# Side-chain swaps in a minibinder against a TipAS domain protein

The target is a TipAS antibiotic-recognition domain-containing protein from Morganellaceae.

Target sequence: MIKLSQEQVGKFIDAEDEAYITNVRKQIQSEHAELVRDESEQSLHKRLKEAYLDLIDMGFKDEKLIRSYLYLVAFNRNYHASPEIKNMLNAGDNPEQQYRDYLLILDNLMKRKH

Starting binder sequence: MTTEEAVDAVIDLGYEAKDKGQSPAEIFKMLKKYVTDLRKEGKISEESEDVAMNVIAILLKPFIQ

Computed backbone of the complex, before any changes:
């Protein structure tokens, strides 16, 4: 009897999700090569995939928000593991709404200062 | 230095660099060095560094559009 490990279960995503992650990675590498040039393609892909799967598990559904989050993960290797980000996503009942509000708060802060 | 002060400094330096025509990659590299140097010198906590690095990432969004 074949028993899947925790890691093997985590790798079972459909082809559409894998294509989406690849599309996002390629867009980042094409548009912002200098921001990600010191990371291997394999390392970047793995980090984006892990973040993507966690967002889906949290109930994220808005493609624009998911893509926004993955860009930040690409720019900051620690973003998805950040205690601040983890606390923000878990601060309420709806992680996607928490992320949306967080972005708005920071955008307003930046606008008011400059 | 407080977390608020570090965030304010990162934002101010980022926009100053953008106004001088620096590219997003140059700005990111400069701000990352600024924050990591503050941490190495013991001027900010690990928590403050974490917050500041996340702000740098978000700050790049309006710069790269």
């Amino acid at each position: 009897m074949i028993k899947l490990s925790q890691e093997q279960v985590g790798k079972f995503i459909d082809a559409e999700d894998e294509a989406y992650i690849t599309n996002v990675r390629k867009q980042i590498q094409s548009e912002h090569a200098e921001l990600v040039r010191d990371e291997s393609e394999q390392s970047l892909h793995k980090r984006l995939k892990e973040a993507y799967l966690d967002l889906i598990d949290m109930g994220f559904k808005d493609e624009k928000l998911i893509r926004s989050y993955l860009y930040l993960v690409a720019f900051n290797r620690n973003y998805h593991a950040s205690p601040e980000i983890k606390n923000m996503l878990n601060a309420g009942d709806n992680p996607e709404q928490q992320y949306r509000d967080y972005l708005l708060i920071l955008d307003n802060l930046m606008k008011r200062k400059h | 230095m407080t977390t608020e002060e570090a965030v304010d400094a990162v934002i101010d330096l980022g926009y100053e660099a953008k106004d001088k025509g620096q590219s997003p990659a140059e700005i990111f590299k400069m701000l990352k060095k600024y924050v990591t140097d503050l941490r190495k010198e013991g001027k900010i906590s690990e928590e403050s560094e974490d917050v500041a690095m996340n702000v740098i990432a978000i700050l790049l969004k309006p710069f790269i559009q």

Every structure and binding outcome here is predicted from a modelled interface, not measured.

## p.Met53Glu

Binder Met53, in helix 3, only grazes target Asn76. With glutamate in its place, predicted affinity falls below that of the starting design, which remains the current lead. The mutant has no reliable pose, and so slight an original contact does not explain the loss.

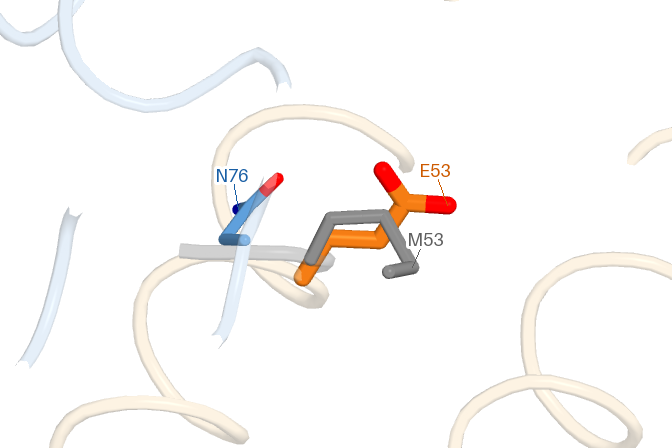
The swap p.Met53Glu is shown by target Asn76, with the old side chain gray, the new one orange and the target blue. Here and below, any dashes link polar atoms that lie close in one sampled model; the text goes by what most predictions agree on, which may be fewer bonds.

## p.Tyr15Leu and p.Leu59Gly

Binder Tyr15 in helix 1 and Leu59 in helix 3 both rest against target Met110, and Tyr15 also meets target His114. When they become leucine and glycine, the modelled interface deteriorates sharply. No dependable pose emerges. Lost packing around Met110 or a helix loosened by glycine could be responsible, but neither swap is tested alone.

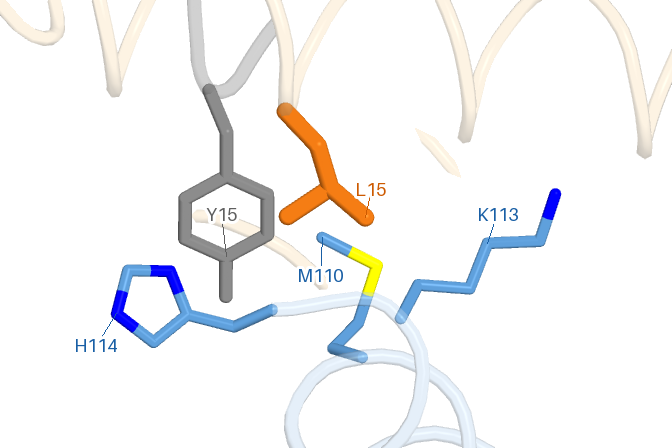
Target Met110, Lys113 and His114 appear with p.Tyr15Leu.

## p.Ile11Asn

Asparagine replaces binder Ile11, a helix 1 residue lying against target Leu109 and Met110. Predicted affinity falls steeply, and the binder's placement becomes uncertain. A polar amide probably cannot substitute for a hydrocarbon against these two nonpolar side chains.

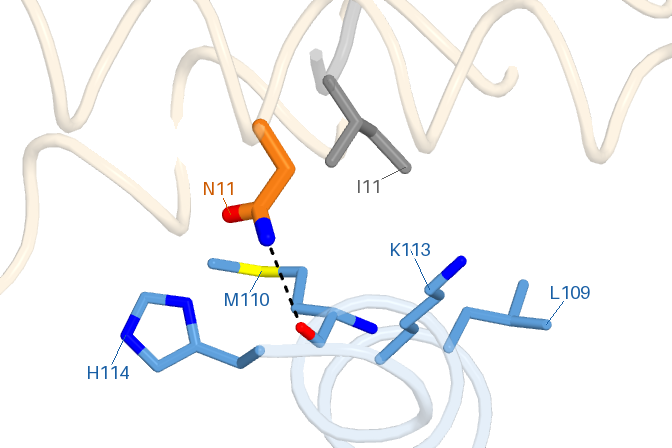
This view places p.Ile11Asn among target Leu109, Met110, Lys113 and His114.

## p.Asp50Lys

In binder helix 3, Asp50 hydrogen-bonds to target Ser82 and the backbone of target Glu84. Swapping it for lysine brings a large fall in predicted affinity, with no trustworthy pose. Lysine might seem a good neighbor for Glu84, but its side chain cannot accept hydrogen bonds, which is likely the aspartate's job.

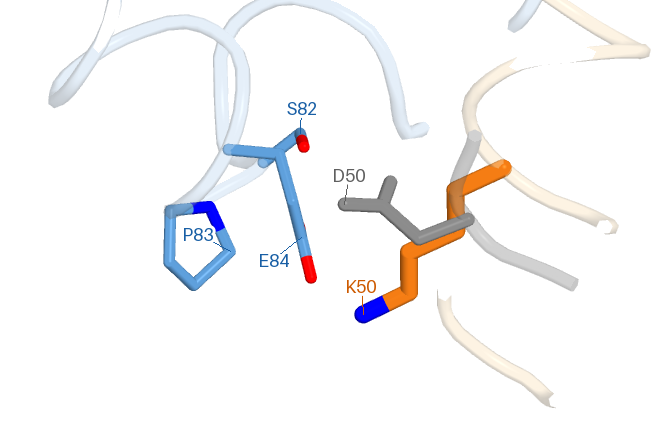
Target Ser82, Pro83 and Glu84 are drawn beside p.Asp50Lys.

## p.Asn54Glu

Binder Asn54, in helix 3, hydrogen-bonds to target Asn76, Ser82 and Glu84 while nestling against target Tyr79 and Ile85. With glutamate here, the modelled interface deteriorates severely, leaving the contacts unresolved. Glutamate is longer, charged and lacks the amide's donor group, so it probably fits this network poorly.

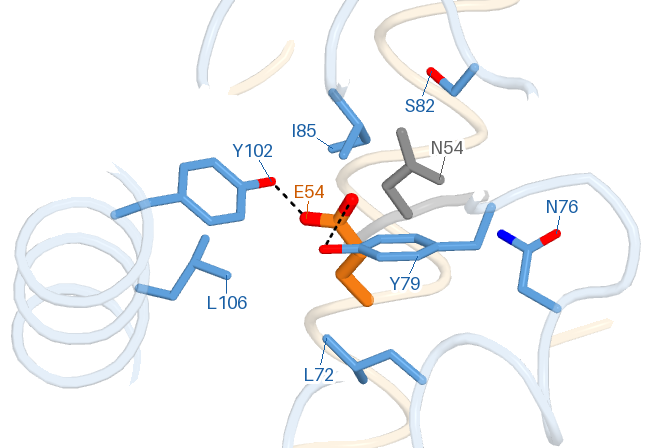
The surroundings of p.Asn54Glu include target Asn76, Tyr79, Ser82 and Ile85.

## p.Asp8Tyr and p.Pro24Val

Tyrosine replaces binder Asp8, which forms a salt bridge from helix 1 to target Lys113, and valine replaces binder Pro24, which brushes target Leu35 from helix 2. Predicted affinity falls far below the current lead's. No pose is convincing. Losing the charge pair may contribute, though the two swaps cannot be separated.

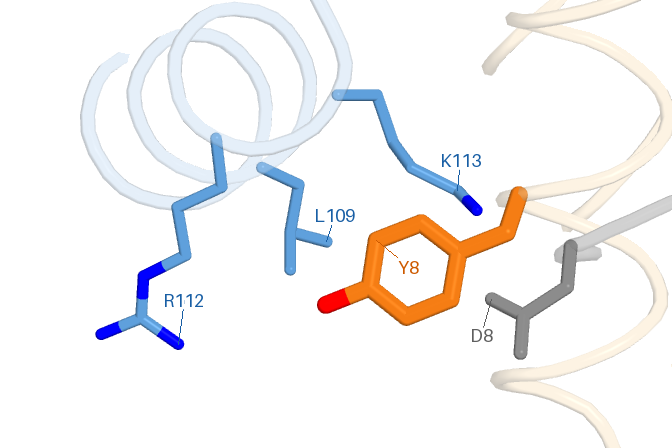
Target Leu109, Arg112 and Lys113 accompany p.Asp8Tyr.

## p.Asp12Leu

Binder Asp12, in helix 1, makes only glancing contact with target Lys113. On the swap to leucine, the modelled interface deteriorates greatly and the pose is left in doubt. That faint contact hardly explains the result, although a negative charge near the lysine may help at a distance.

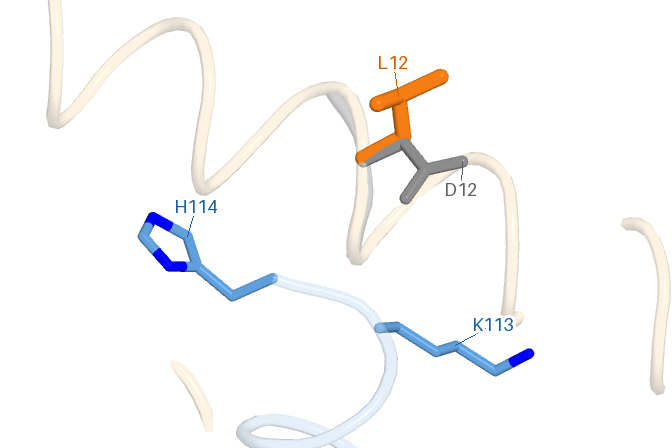
Here p.Asp12Leu is seen with target Lys113 and His114.

## p.Ile58Val

Valine trims one carbon from binder Ile58, which sits in helix 3 against target Leu72, Tyr102, Leu106 and Met110. Predicted affinity rises, and this mutant becomes the current lead. Val58 gives up Tyr102 but keeps the other partners, while binder Lys61 gains contact with target Leu72. The smaller side chain may let the helix settle more comfortably on this hydrophobic patch.

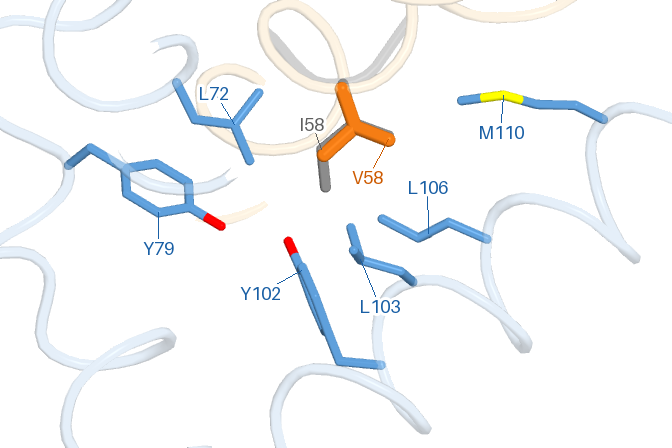
Target residues around p.Ile58Val include Leu72, Tyr102, Leu106 and Met110.

## p.Ala57Tyr

Binder Ala57, in helix 3, lightly touches target Leu72, Phe75 and Asn76. Tyrosine at this position makes predicted affinity fall heavily, and no reliable pose results. The alanine probably occupies a close approach between the proteins, with too little room for a ring.

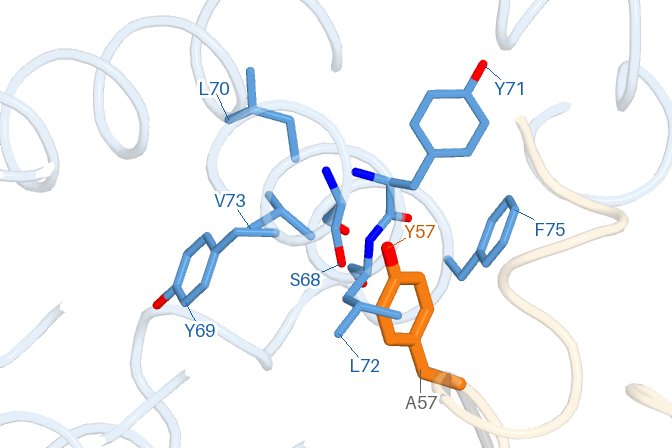
The p.Ala57Tyr mutant is laid onto the earlier design's pose, near target Tyr71, Leu72 and Phe75.

## p.Ala25Phe and p.Asp50Leu

Binder Ala25, against target Glu34 in the lead, becomes phenylalanine in helix 2. Binder Asp50, bonded to target Ser82 and the Glu84 backbone but near Glu84's like charge, becomes leucine. The modelled interface deteriorates drastically, with no dependable placement. Leucine removes any repulsion but also the side-chain hydrogen bonds; this mutant alone cannot assign blame to either swap.

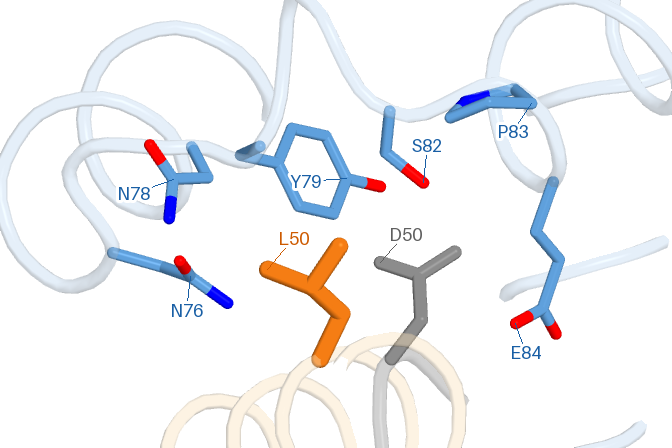
The view of p.Asp50Leu includes target Ser82, Pro83 and Glu84.

## p.Asp19Phe

Phenylalanine takes the place of binder Asp19, a helix 1 residue that just reaches target His114. Predicted affinity is essentially unchanged, and the swap is not kept. The ring finds no lasting partner, suggesting that this position lies outside the useful interface.

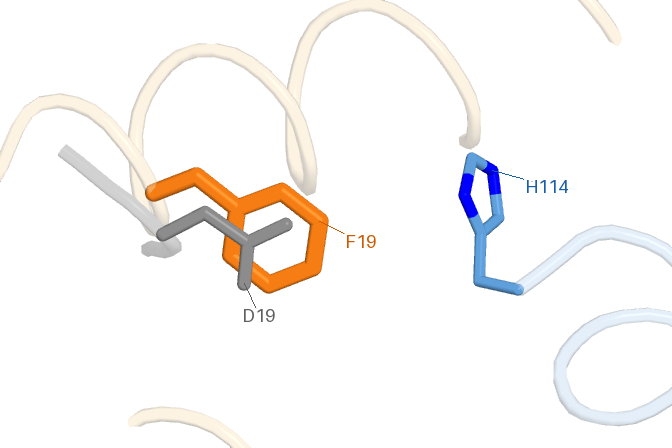
Target His114 is shown with p.Asp19Phe.

## p.Ile27Val and p.Leu60Ile

Binder Ile27, in helix 2, has no persistent target contact, whereas binder Leu60, in helix 3, leans on target Leu35 and Phe75. With valine and isoleucine respectively, the modelled interface improves, and both swaps enter the current lead. Val27 still has no stable partner and Ile60 keeps the same ones, but binder Phe28 and Lys61 now meet target Phe75. Subtle repacking is plausible, though neither swap can be credited alone.

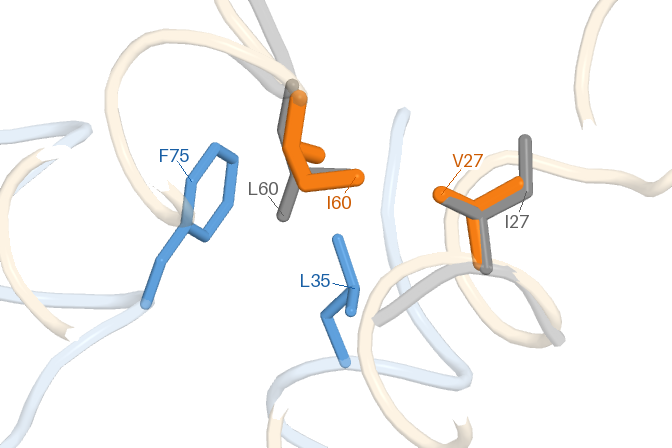
The swaps p.Leu60Ile and p.Ile27Val appear with target Leu35 and Phe75.

## p.Ala25Phe

In the current lead, binder Ala25 lies against target Glu34 and Leu35. Phenylalanine, now introduced alone, causes a steep fall in predicted affinity. The ring keeps both partners, but binder Lys61 loses target Phe75, so the bulk may shift the binder. This swap could also account for the earlier loss alongside p.Asp50Leu.

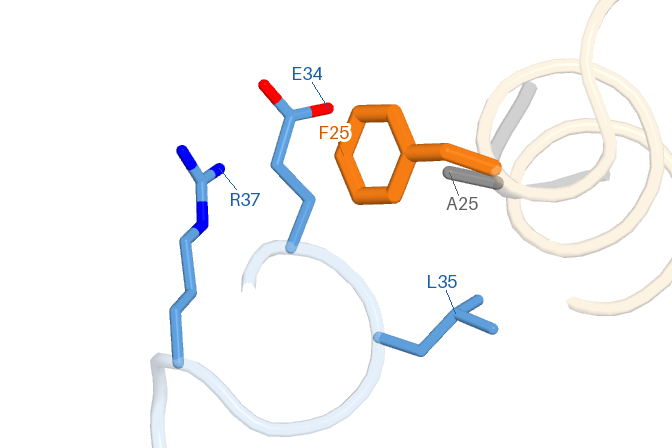
Target Glu34, Leu35 and Arg37 frame p.Ala25Phe.

## p.Asp8Gln

Neutral glutamine replaces binder Asp8, which rests on target Lys113 and pairs with its charge. The modelled interface deteriorates. Gln8 merely skims target Leu109, and the salt bridge is gone. Together with the tyrosine-bearing mutant, this suggests that the negative charge matters here.

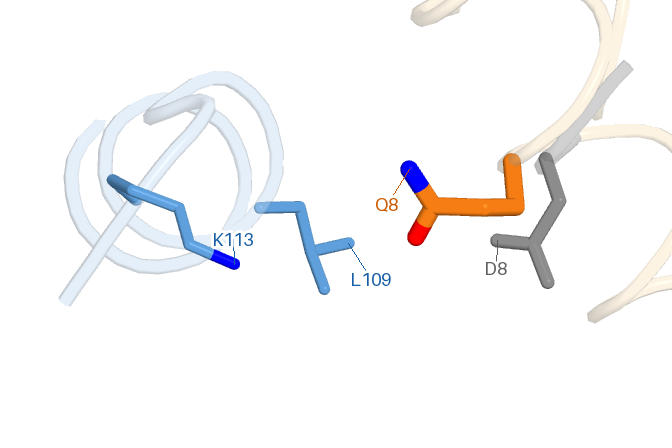
This close-up shows p.Asp8Gln with target Leu109 and Lys113.

## p.Lys61Glu

Binder Lys61, in helix 3, lies along target Tyr71 and Phe75. When glutamate reverses its charge, predicted affinity falls. Glu61 touches the same rings, but binder Phe28 loses target Phe75. A carboxylate probably suits these electron-rich aromatics less well than lysine's long, positively tipped chain.

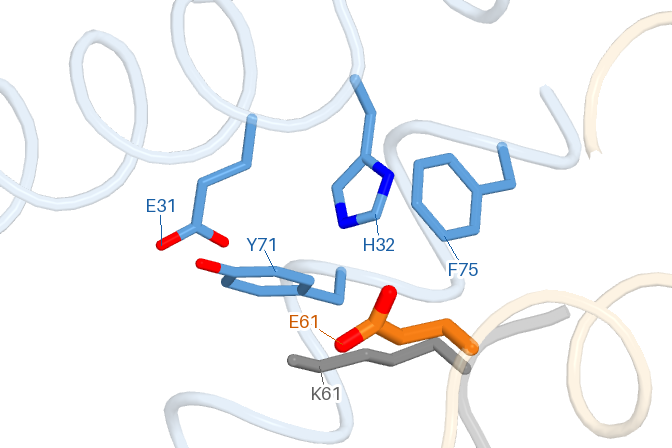
Target Glu31, His32, Tyr71 and Phe75 are drawn around p.Lys61Glu.

## p.Lys61Tyr

The same binder lysine, still against target Tyr71 and Phe75, is swapped for tyrosine. The modelled interface improves, making this mutant the current lead. Tyr61 retains both aromatic partners and adds target Ser68 and Leu72. Its broad ring likely covers this largely nonpolar surface better than either charged side chain.

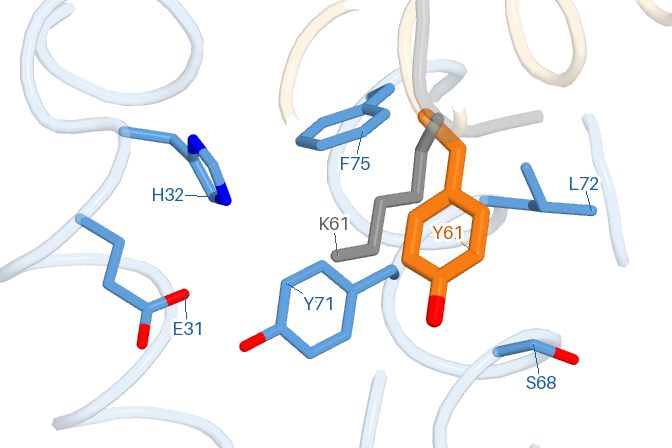
The neighbors shown for p.Lys61Tyr include target Ser68, Tyr71, Leu72 and Phe75.

## p.Asp50Glu

Glutamate lengthens binder Asp50, the hydrogen-bond partner of target Ser82 and the Glu84 backbone, by one carbon. Predicted affinity falls, so aspartate stays. Glu50 preserves both bonds and adds contact with target Pro83, so the contacts do not explain the loss. Perhaps the shorter side chain makes those bonds with less strain.

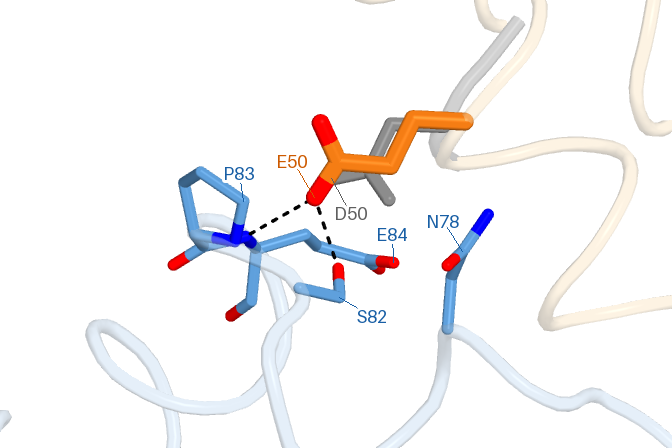
Target Asn78, Ser82, Pro83 and Glu84 appear beside p.Asp50Glu.

## p.Pro62Arg

Arginine replaces binder Pro62, which sits late in helix 3 without a consistent target contact. Predicted affinity rises sharply, and the swap joins the current lead. Arg62 forms a salt bridge with target Asp107. The new charge pair probably drives the gain, though removing proline may also steady the helix.

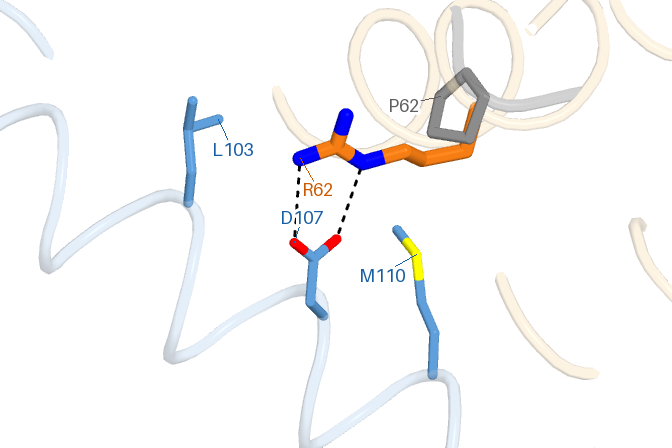
Here p.Pro62Arg is drawn with target Leu103, Asp107 and Met110.

## What the target wants from a binder

The best design overall carries p.Ile27Val, p.Ile58Val, p.Leu60Ile, p.Lys61Tyr and p.Pro62Arg. Its interface is modelled with confidence, and its predicted affinity is far above the starting design's.

Final binder sequence: MTTEEAVDAVIDLGYEAKDKGQSPAEVFKMLKKYVTDLRKEGKISEESEDVAMNVIAVLIYRFIQ

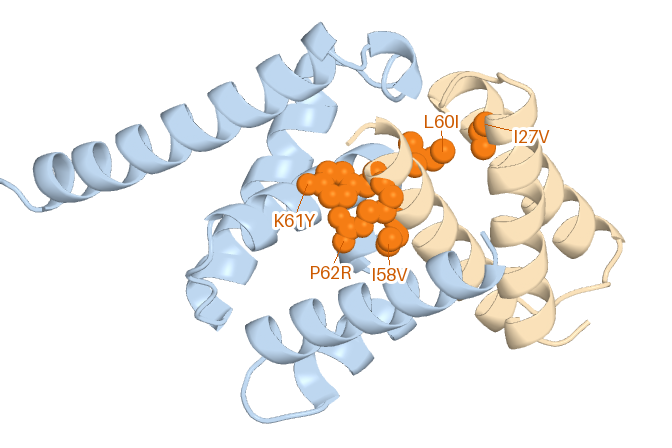
The whole final complex shows the target in pale blue, the binder in pale orange and side chains that differ from the start as orange spheres.

The predictions favor an interface centered on binder helix 3. Its polar section prefers Asp50 and Asn54, both hydrogen-bonded to target Ser82 and Glu84. Its middle prefers a small Ala57 and a compact Val58 by target Leu72. Farther along, the binder does best with aromatic Tyr61 against target Tyr71 and Phe75, and positive Arg62 opposite target Asp107.

On the flanks, the favored binder sets acidic Asp8 and Asp12 by target Lys113, covers target Met110 with Ile11, Tyr15 and Leu59, and brings hydrophobic Phe28 and Ile60 against target Leu35 and Phe75. The predictions disfavor large rings at binder positions 25 and 57, a polar amide at 11, loss of the acid at 8, 12 or 50, and glutamate at 50, 53, 54 or 61.